The binder covered a helix on its target, a DUF1273 family protein from Eubacteriales, together with the neighbouring strands and loops. This surface presented a patch of leucines and valines bordered by charged side chains. All structures and binding outcomes described here were computed, and none came from an experiment.

Target sequence: MADLRPVTCCFSGYRIEKMPFRNEDCPAALELFTSLDAAVAEAAADGCTRFLSGMSTGFDLWAAEAVLRARAALPVQLLCAVPFDGQADRFPLEWKRRFNLCLLAADKVYALSRSYHAGCFAARNRFMVDASSRLICYYDGRSGGTAQTVHMAEQSGLKIVNLADGQMSLL

Starting minibinder, 74 residues: MTKEEIRKKLKSSPAARKKFIELLDDFAEFKVKKILAGEIEPSKSFSFGYIYKLTDEELVDIVLKYIDDLLELV

Here is the predicted structure of the unmutated complex.
């Protein structure tokens, strides 16, 4: 098959301020990061080699970092889908640093627009779903961009691995 | 000045270390803007992982390992 969708996984989840934890050092955050590492490894074991992050603060960048950790031992690549060139311009310094370092380390960068326009984030999300056969997400039912991306993935028949469900099943 | 002399100074001077890290952030952002503009490709040699979680001394050691890649942005 010349189509790369069967080996491509994308991510969607909340920014840090919307997560049920306020910092990355608490037990809930550490459990999420462990689940994220495990989900990337499982996708790789199932044949995924291409991992596509939207590079927003929070879940997208945690996922990008998880892919970079996995790349040390697994045949996986980080692909970045940047909705417009200025995506990180207004990030807090710590998140801008993480954005920059992940993007420098990436295997491929898709710069989808030179400048901001209405709909550029939705277009980035559509691009990721259309390129992929799997979505690893953190979705707890709240409305917003993650809900829209999960809905797109359902309509397109992607395999969905929801880490909010995984954390509940581990309880 | 050699890489070893730079390493010693950065490890012994918190002020120099802070300034070097700020310059690293500036160089990284400069290279990112060129990648987004399509002028260069990502290097993969910048595999930093959890770099912001490292101690300043660990960060200095990692950066000095990759200093040539950083300086090519200049």
């Amino acid at each position: 098959m010349a189509d790369l969708r069967p080996v491509t996984c994308c991510f969607s989840g909340y920014r840090i301020e919307k997560m049920p934890f306020r910092n990355e050092d608490c037990p809930a955050a550490l459990e999420l990061f462990t689940s994220l590492d495990a989900a990337v490894a499982e996708a790789a074991a199932d044949g995924c080699t291409r991992f596509l992050s939207g590079m927003s603060t929070g879940f997208d960048l945690w996922a990008a970092e998880a892919v970079l950790r996995a790349r040390a031992a697994l045949p996986v690549q980080l692909l970045c889908a940047v909705p417009f060139d200025g995506q990180a311009d207004r990030f807090p310094l710590e998140w801008k640093r993480r954005f920059n370092l992940c993007l420098l380390a990436a295997d491929k960068v898709y710069a989808l627009s030179r400048s901001y326009h209405a709909g550029c984030f939705a277009a980035r999300n559509r691009f990721m779903v259309d390129a992929s056969s799997r979505l690893i997400c953190y979705y707890d039912g709240r409305s917003g961009g993650t809900a829209q991306t999960v809905h797109m993935a359902e309509q397109s028949g992607l395999k969905i691995v929801n880490l909010a469900d995984g954390q509940m099943s581990l309880l | 000045m050699t890489k070893e002399e730079i390493r010693k100074k950065l490890k012994s001077s918190p002020a120099a270390r802070k300034k070097f890290i700020e310059l690293l952030d500036d160089f990284a952002e400069f290279k990112v803007k060129k990648i987004l503009a399509g002028e260069i490709e990502p290097s993969k040699s910048f595999s930093f992982g959890y770099i912001y979680k490292l101690t300043d001394e660990e960060l200095v050691d990692i950066v000095l390992k990759y200093i040539d890649d950083l300086l090519e942005l200049v």

Each trial mutated the parent, meaning the best design up to that point, and was judged against it.

## Trial 1

Together, p.Pro42Met, p.Phe46Arg and p.Tyr50Ala were predicted to leave binding about the same. In the binder's long loop, Met42 kept proline's contact with target Ala106 and added Val109. Position 46 exchanged packing on target Leu104 for a salt bridge to Asp107, albeit near the like-charged Arg71, while Ala50 lost tyrosine's hydrogen bond and packing with target Arg69. Gains and losses may have cancelled, and the parent stayed.

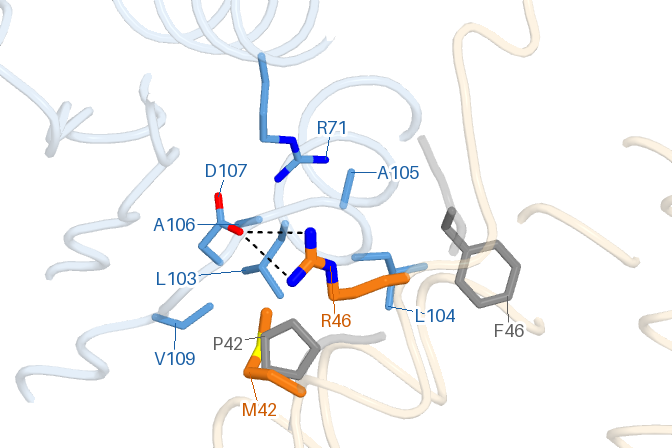
Mutations p.Pro42Met and p.Phe46Arg, with old side chains gray, new ones orange, and target residues including Arg71, Leu104 and Asp107 blue. In every panel, a dashed line is a polar contact in that particular model; only those that persist from model to model count as bonds in the text.

## Trial 2

The mutation p.Leu36Glu, in the binder's second helix, was predicted to diminish binding greatly. Leucine had rested against target Val82 and Asp85, whereas the glutamate variant could not be placed reliably. A carboxylate would plausibly be unwelcome between a hydrophobic side chain and another acid.

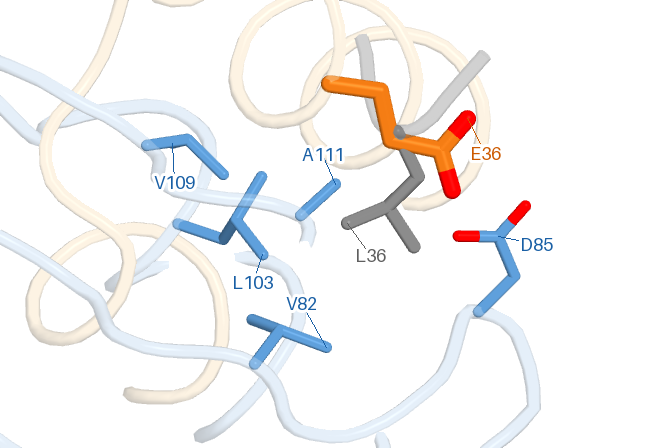
The p.Leu36Glu variant laid onto the parent's pose, near target Val82, Asp85 and Leu103.

## Trial 3

Predicted binding hardly moved with p.Tyr52Ile. This loop tyrosine had leaned on target Arg98, and isoleucine found no lasting partner, although binder Leu36 picked up target Leu103. The ring seemed dispensable in this parent, which was retained.

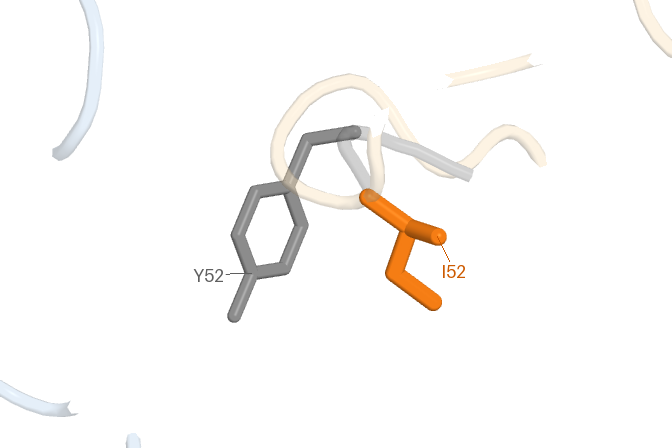
The p.Tyr52Ile site, with the old binder laid onto the new pose and no target residue near enough to draw.

## Trial 4

Combining p.Val32Ala, p.Tyr52Ser and p.Lys53Asp left predicted binding essentially unchanged. On the second helix, Ala32 kept target Asn100 but no longer reached Leu103 or Leu104. The loop gave up Tyr52's contact with target Arg98 and Lys53's salt bridge to target Asp25. Binder Leu36 again gained target Leu103, perhaps compensating. None of the mutations was kept.

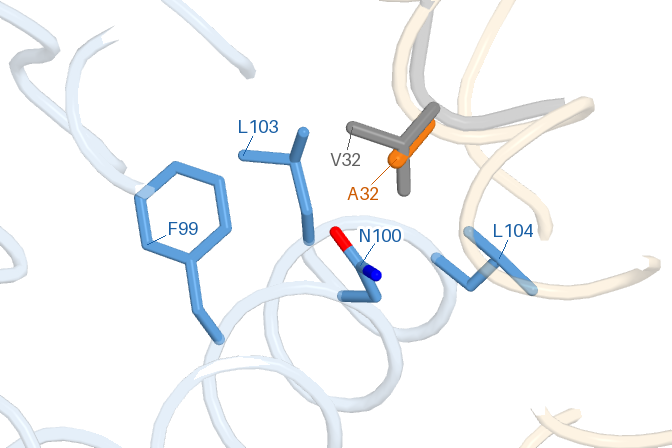
Mutation p.Val32Ala beside target Asn100, Leu103 and Leu104.

## Trial 5

The loop mutation p.Ser43Asp was predicted to boost binding, and the variant became the parent. Serine and aspartate made the same main-chain hydrogen bond to the backbone of target Leu104, so the contacts did not explain the gain. An effect on loop conformation or longer-range electrostatics was possible.

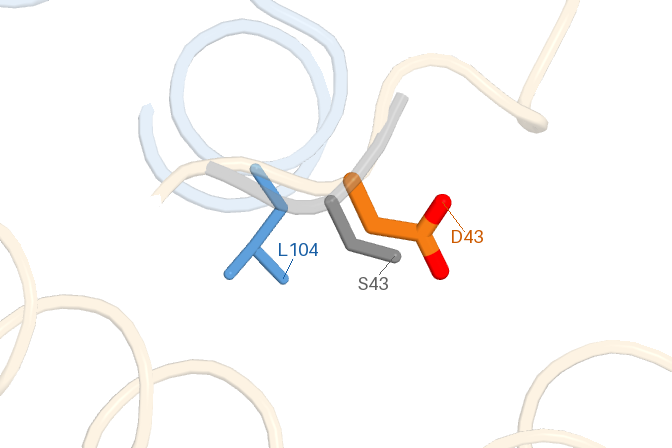
Mutation p.Ser43Asp next to target Leu104.

## Trial 6

With p.Phe48Pro, predicted binding held steady and the parent stood. Phenylalanine had packed against target Leu101 and Ala105, while proline only grazed these and Leu68. A new hydrogen bond from binder Ser47 to target Arg71 may have offset the loop's lost packing.

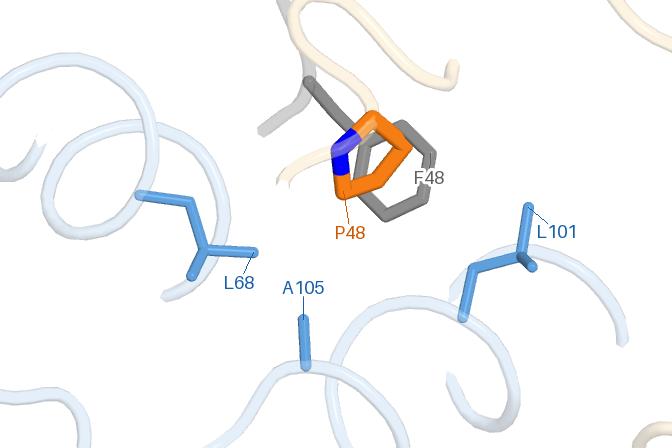
Mutation p.Phe48Pro with target Leu68, Leu101 and Ala105.

## Trial 7

Jointly, p.Ala28Gly, p.Val32Ala and p.Ile67Lys were predicted to boost binding, and all were carried forward. Gly28 retained little of alanine's contact with target Asn100, and Ala32 kept Asn100 while releasing target Leu103 and Leu104. Position 67, in the third helix, had no stable target contact before or after.

Meanwhile, binder Leu24 gained target Leu101 and binder Leu36 gained target Leu103. Smaller side chains may have let the second helix settle differently, but no single mutation could be credited.

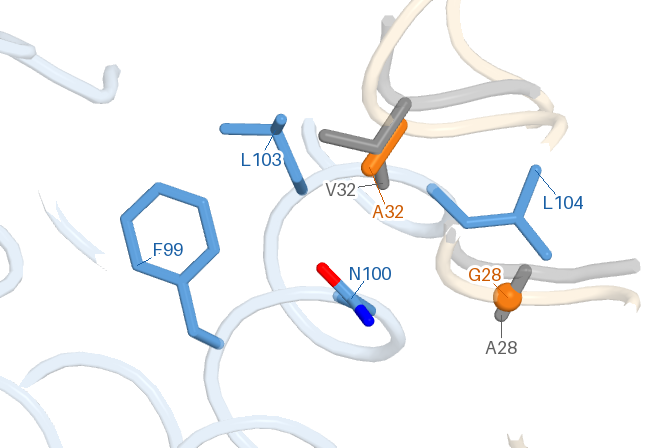
Mutations p.Val32Ala and p.Ala28Gly near target Asn100, Leu103 and Leu104.

## Trial 8

Introducing p.Tyr50Asp diminished predicted binding. Tyrosine had lain against target Arg69, and the short aspartate did not engage it despite their opposite charges. Contacts changed elsewhere too: binder Glu29 gained a salt bridge to target Lys96, for example, but binder Phe46 lost its backbone hydrogen bond to target Arg71.

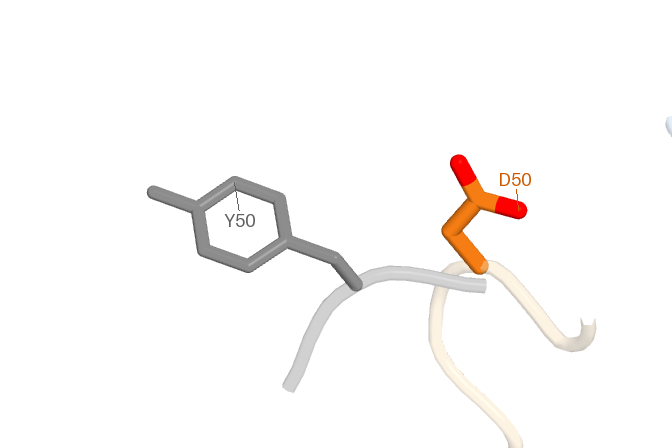
The p.Tyr50Asp site, with the old binder superposed on the new pose and no target residue within drawing range.

## Trial 9

The set p.Ala37Leu, p.Phe48Tyr and p.Tyr50Phe was predicted to diminish binding sharply. Position 37, on the second helix, lost its faint contact with target Arg114. Loop positions 48 and 50 left target Leu101 and Arg69, with Tyr48 merely brushing target Asp107 and Phe50 skimming target Leu103 and Val109. The binder's pose had shifted, and the fault could not be assigned to one mutation.

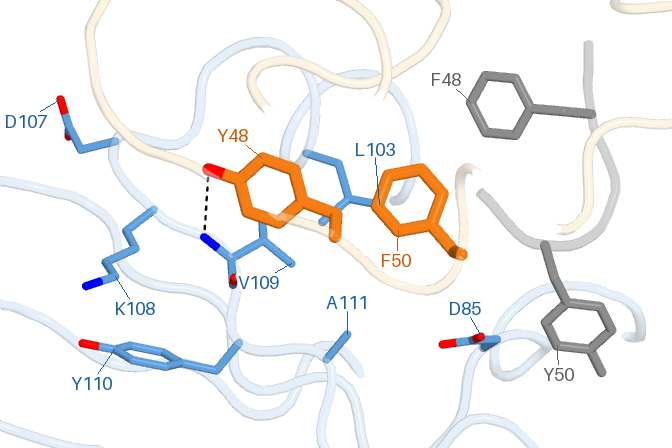
Mutations p.Phe48Tyr and p.Tyr50Phe, with the old binder laid onto the new pose, near target Leu103, Asp107 and Val109.

## Trial 10

Binding was predicted to diminish with p.Tyr50Arg. Arginine gave up the packing on target Arg69 and only glanced off target Leu30 and Phe33, while binder Tyr52 gained target Glu94. Since aspartate had also fared poorly, loss of the ring was a simpler explanation than charge repulsion alone.

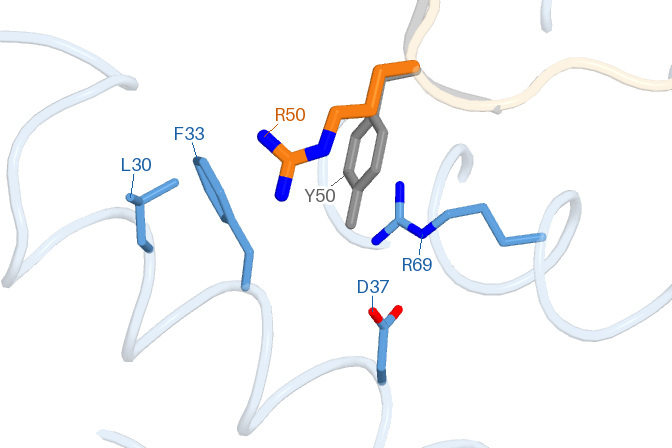
Mutation p.Tyr50Arg with target Leu30, Phe33 and Arg69.

## Trial 11

Made together, p.Leu36Asn, p.Phe48Leu and p.Tyr52Asp greatly diminished predicted binding. Leu36 had packed against target Val82, Asp85 and Leu103, with its backbone hydrogen-bonded to Arg114; asparagine offered only a hydrogen bond to Asp85. Leu48 scarcely reached target Leu101, and Asp52 lost tyrosine's contacts with target Glu24 and Arg98. The combined loss of packing was the likely cause.

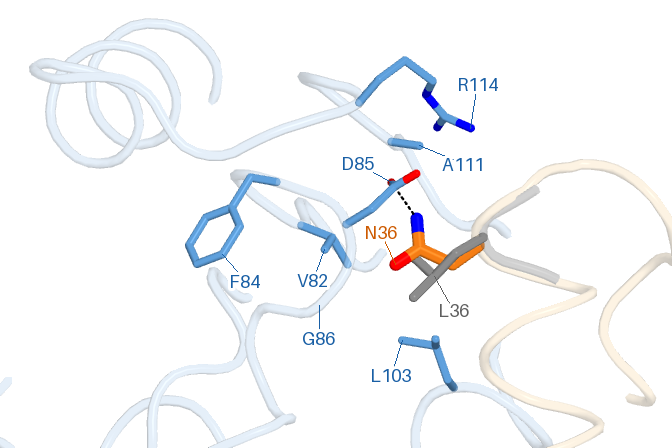
Mutation p.Leu36Asn among target Val82, Asp85, Leu103 and Arg114.

## Trial 12

The mutation p.Tyr50Glu was predicted to diminish binding. Although longer than aspartate, glutamate also formed no lasting contact to replace tyrosine's with target Arg69. That arginine apparently served better as a packing surface than as a salt-bridge partner.

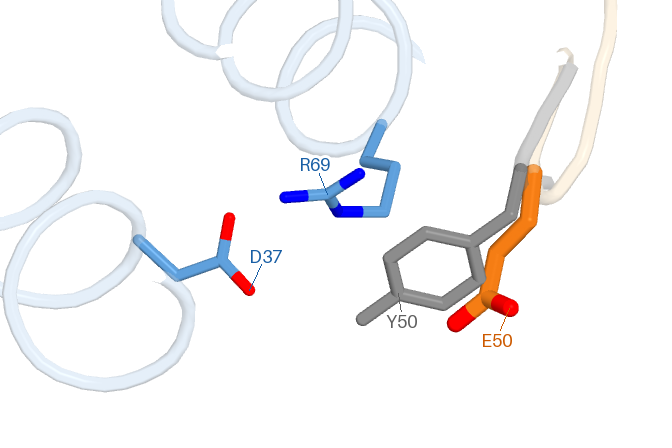
Mutation p.Tyr50Glu near target Asp37 and Arg69.

## Trial 13

Predicted binding diminished steeply with p.Leu24Phe, p.Leu36Tyr and p.Tyr52Asn. On the second helix, Phe24 kept target Leu101. Tyr36 retained target Val82 and Asp85, added Phe84 and Ala111, and hydrogen-bonded to the backbone of Asp85 and Ser113, but lost Leu103 and Arg114. Asn52 traded tyrosine's packing for a hydrogen bond to target Glu94.

Binder Ile35, Tyr50 and Ile51 also lost target Leu103, Arg69 and Glu65, respectively. Accommodating the larger Tyr36 may have disturbed the wider interface, though it was not tested alone.

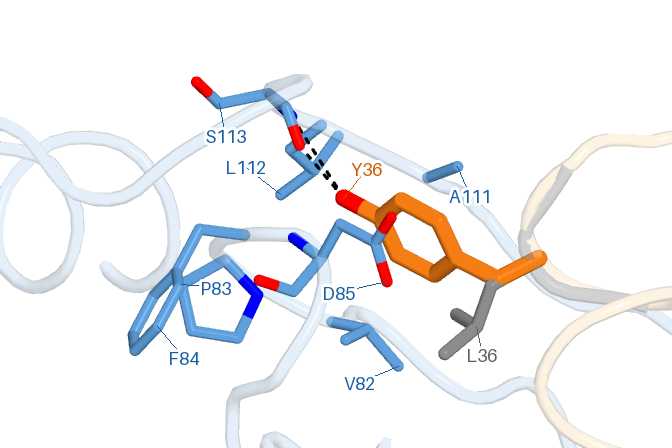
Mutation p.Leu36Tyr with target Val82, Phe84, Asp85, Ala111 and Ser113.

## Trial 14

On the current parent, p.Phe48Pro was predicted to boost binding, and it was kept. Proline sat against target Ala105, whereas phenylalanine had contacted Leu101, and binder Lys31 gained target Leu104. The same mutation had been neutral in trial 6, suggesting that a stiffer loop paid off only alongside the mutations from trial 7.

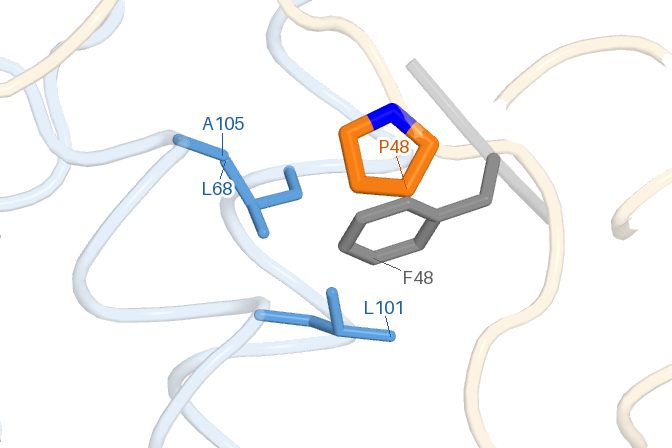
Mutation p.Phe48Pro beside target Leu68, Leu101 and Ala105.

## Trial 15

On its own, p.Tyr66Arg was predicted to diminish binding severely. Tyrosine had reached from the third helix to target Leu104, and arginine made no persistent contact. A flexible, charged side chain was presumably a poor substitute for a ring covering leucine.

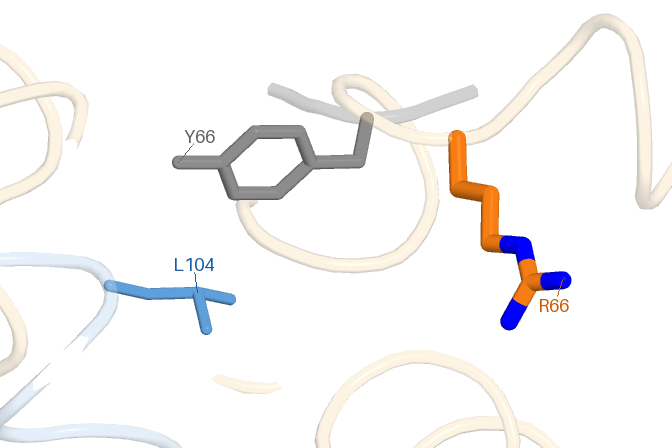
Mutation p.Tyr66Arg with target Leu104.

## Trial 16

The mutation p.Ala37Tyr made no appreciable difference to predicted binding and was not kept. Alanine had just grazed target Arg114, and tyrosine packed against target Asp85 instead. Binder Lys31 lost target Leu104, possibly cancelling any benefit.

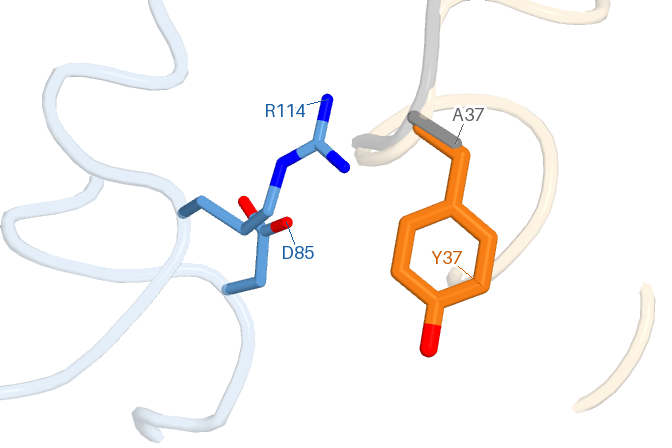
Mutation p.Ala37Tyr near target Asp85 and Arg114.

## The resulting design

The best design came from trial 14 and carried p.Ala28Gly, p.Val32Ala, p.Ser43Asp, p.Phe48Pro and p.Ile67Lys. It was predicted to bind far better than the start, with a confidently modelled interface.

Final sequence: MTKEEIRKKLKSSPAARKKFIELLDDFGEFKAKKILAGEIEPDKSFSPGYIYKLTDEELVDIVLKYKDDLLELV

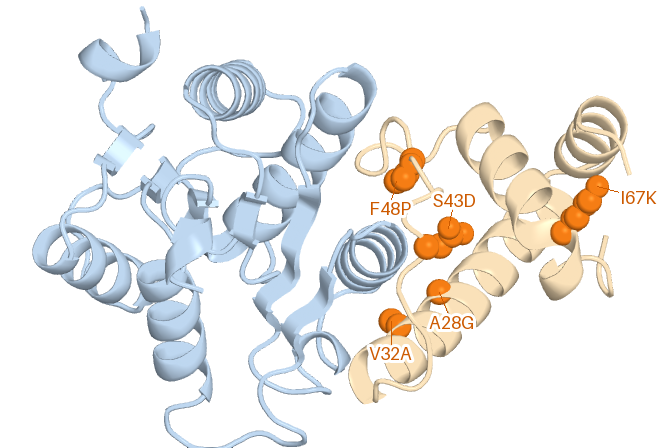
The final complex, with the target pale blue, the binder pale orange and side chains differing from the start as orange spheres.

## What the target wanted

The predictions favored hydrophobic cover over target Leu101, Leu103 and Leu104, supplied by binder Leu24, Phe27, Ile35, Leu36, Phe46, Ile51 and Tyr66. The clearest preferences were for leucine at 36 and tyrosine at 66, where single charged replacements were very costly. Combinations placing asparagine or tyrosine at 36 also fared badly, despite new hydrogen bonds.

In the binder's loop, the predictions favored Asp43 and tyrosine at 50, although Tyr50 was not among the final model's steady contacts. Either charge at 50 was disfavored, while alanine was tolerated in one combination. Small residues at 28 and 32 helped as a set with Lys67, and Pro48 helped only in that background, so a mutation that had been neutral in one parent was worth revisiting in another.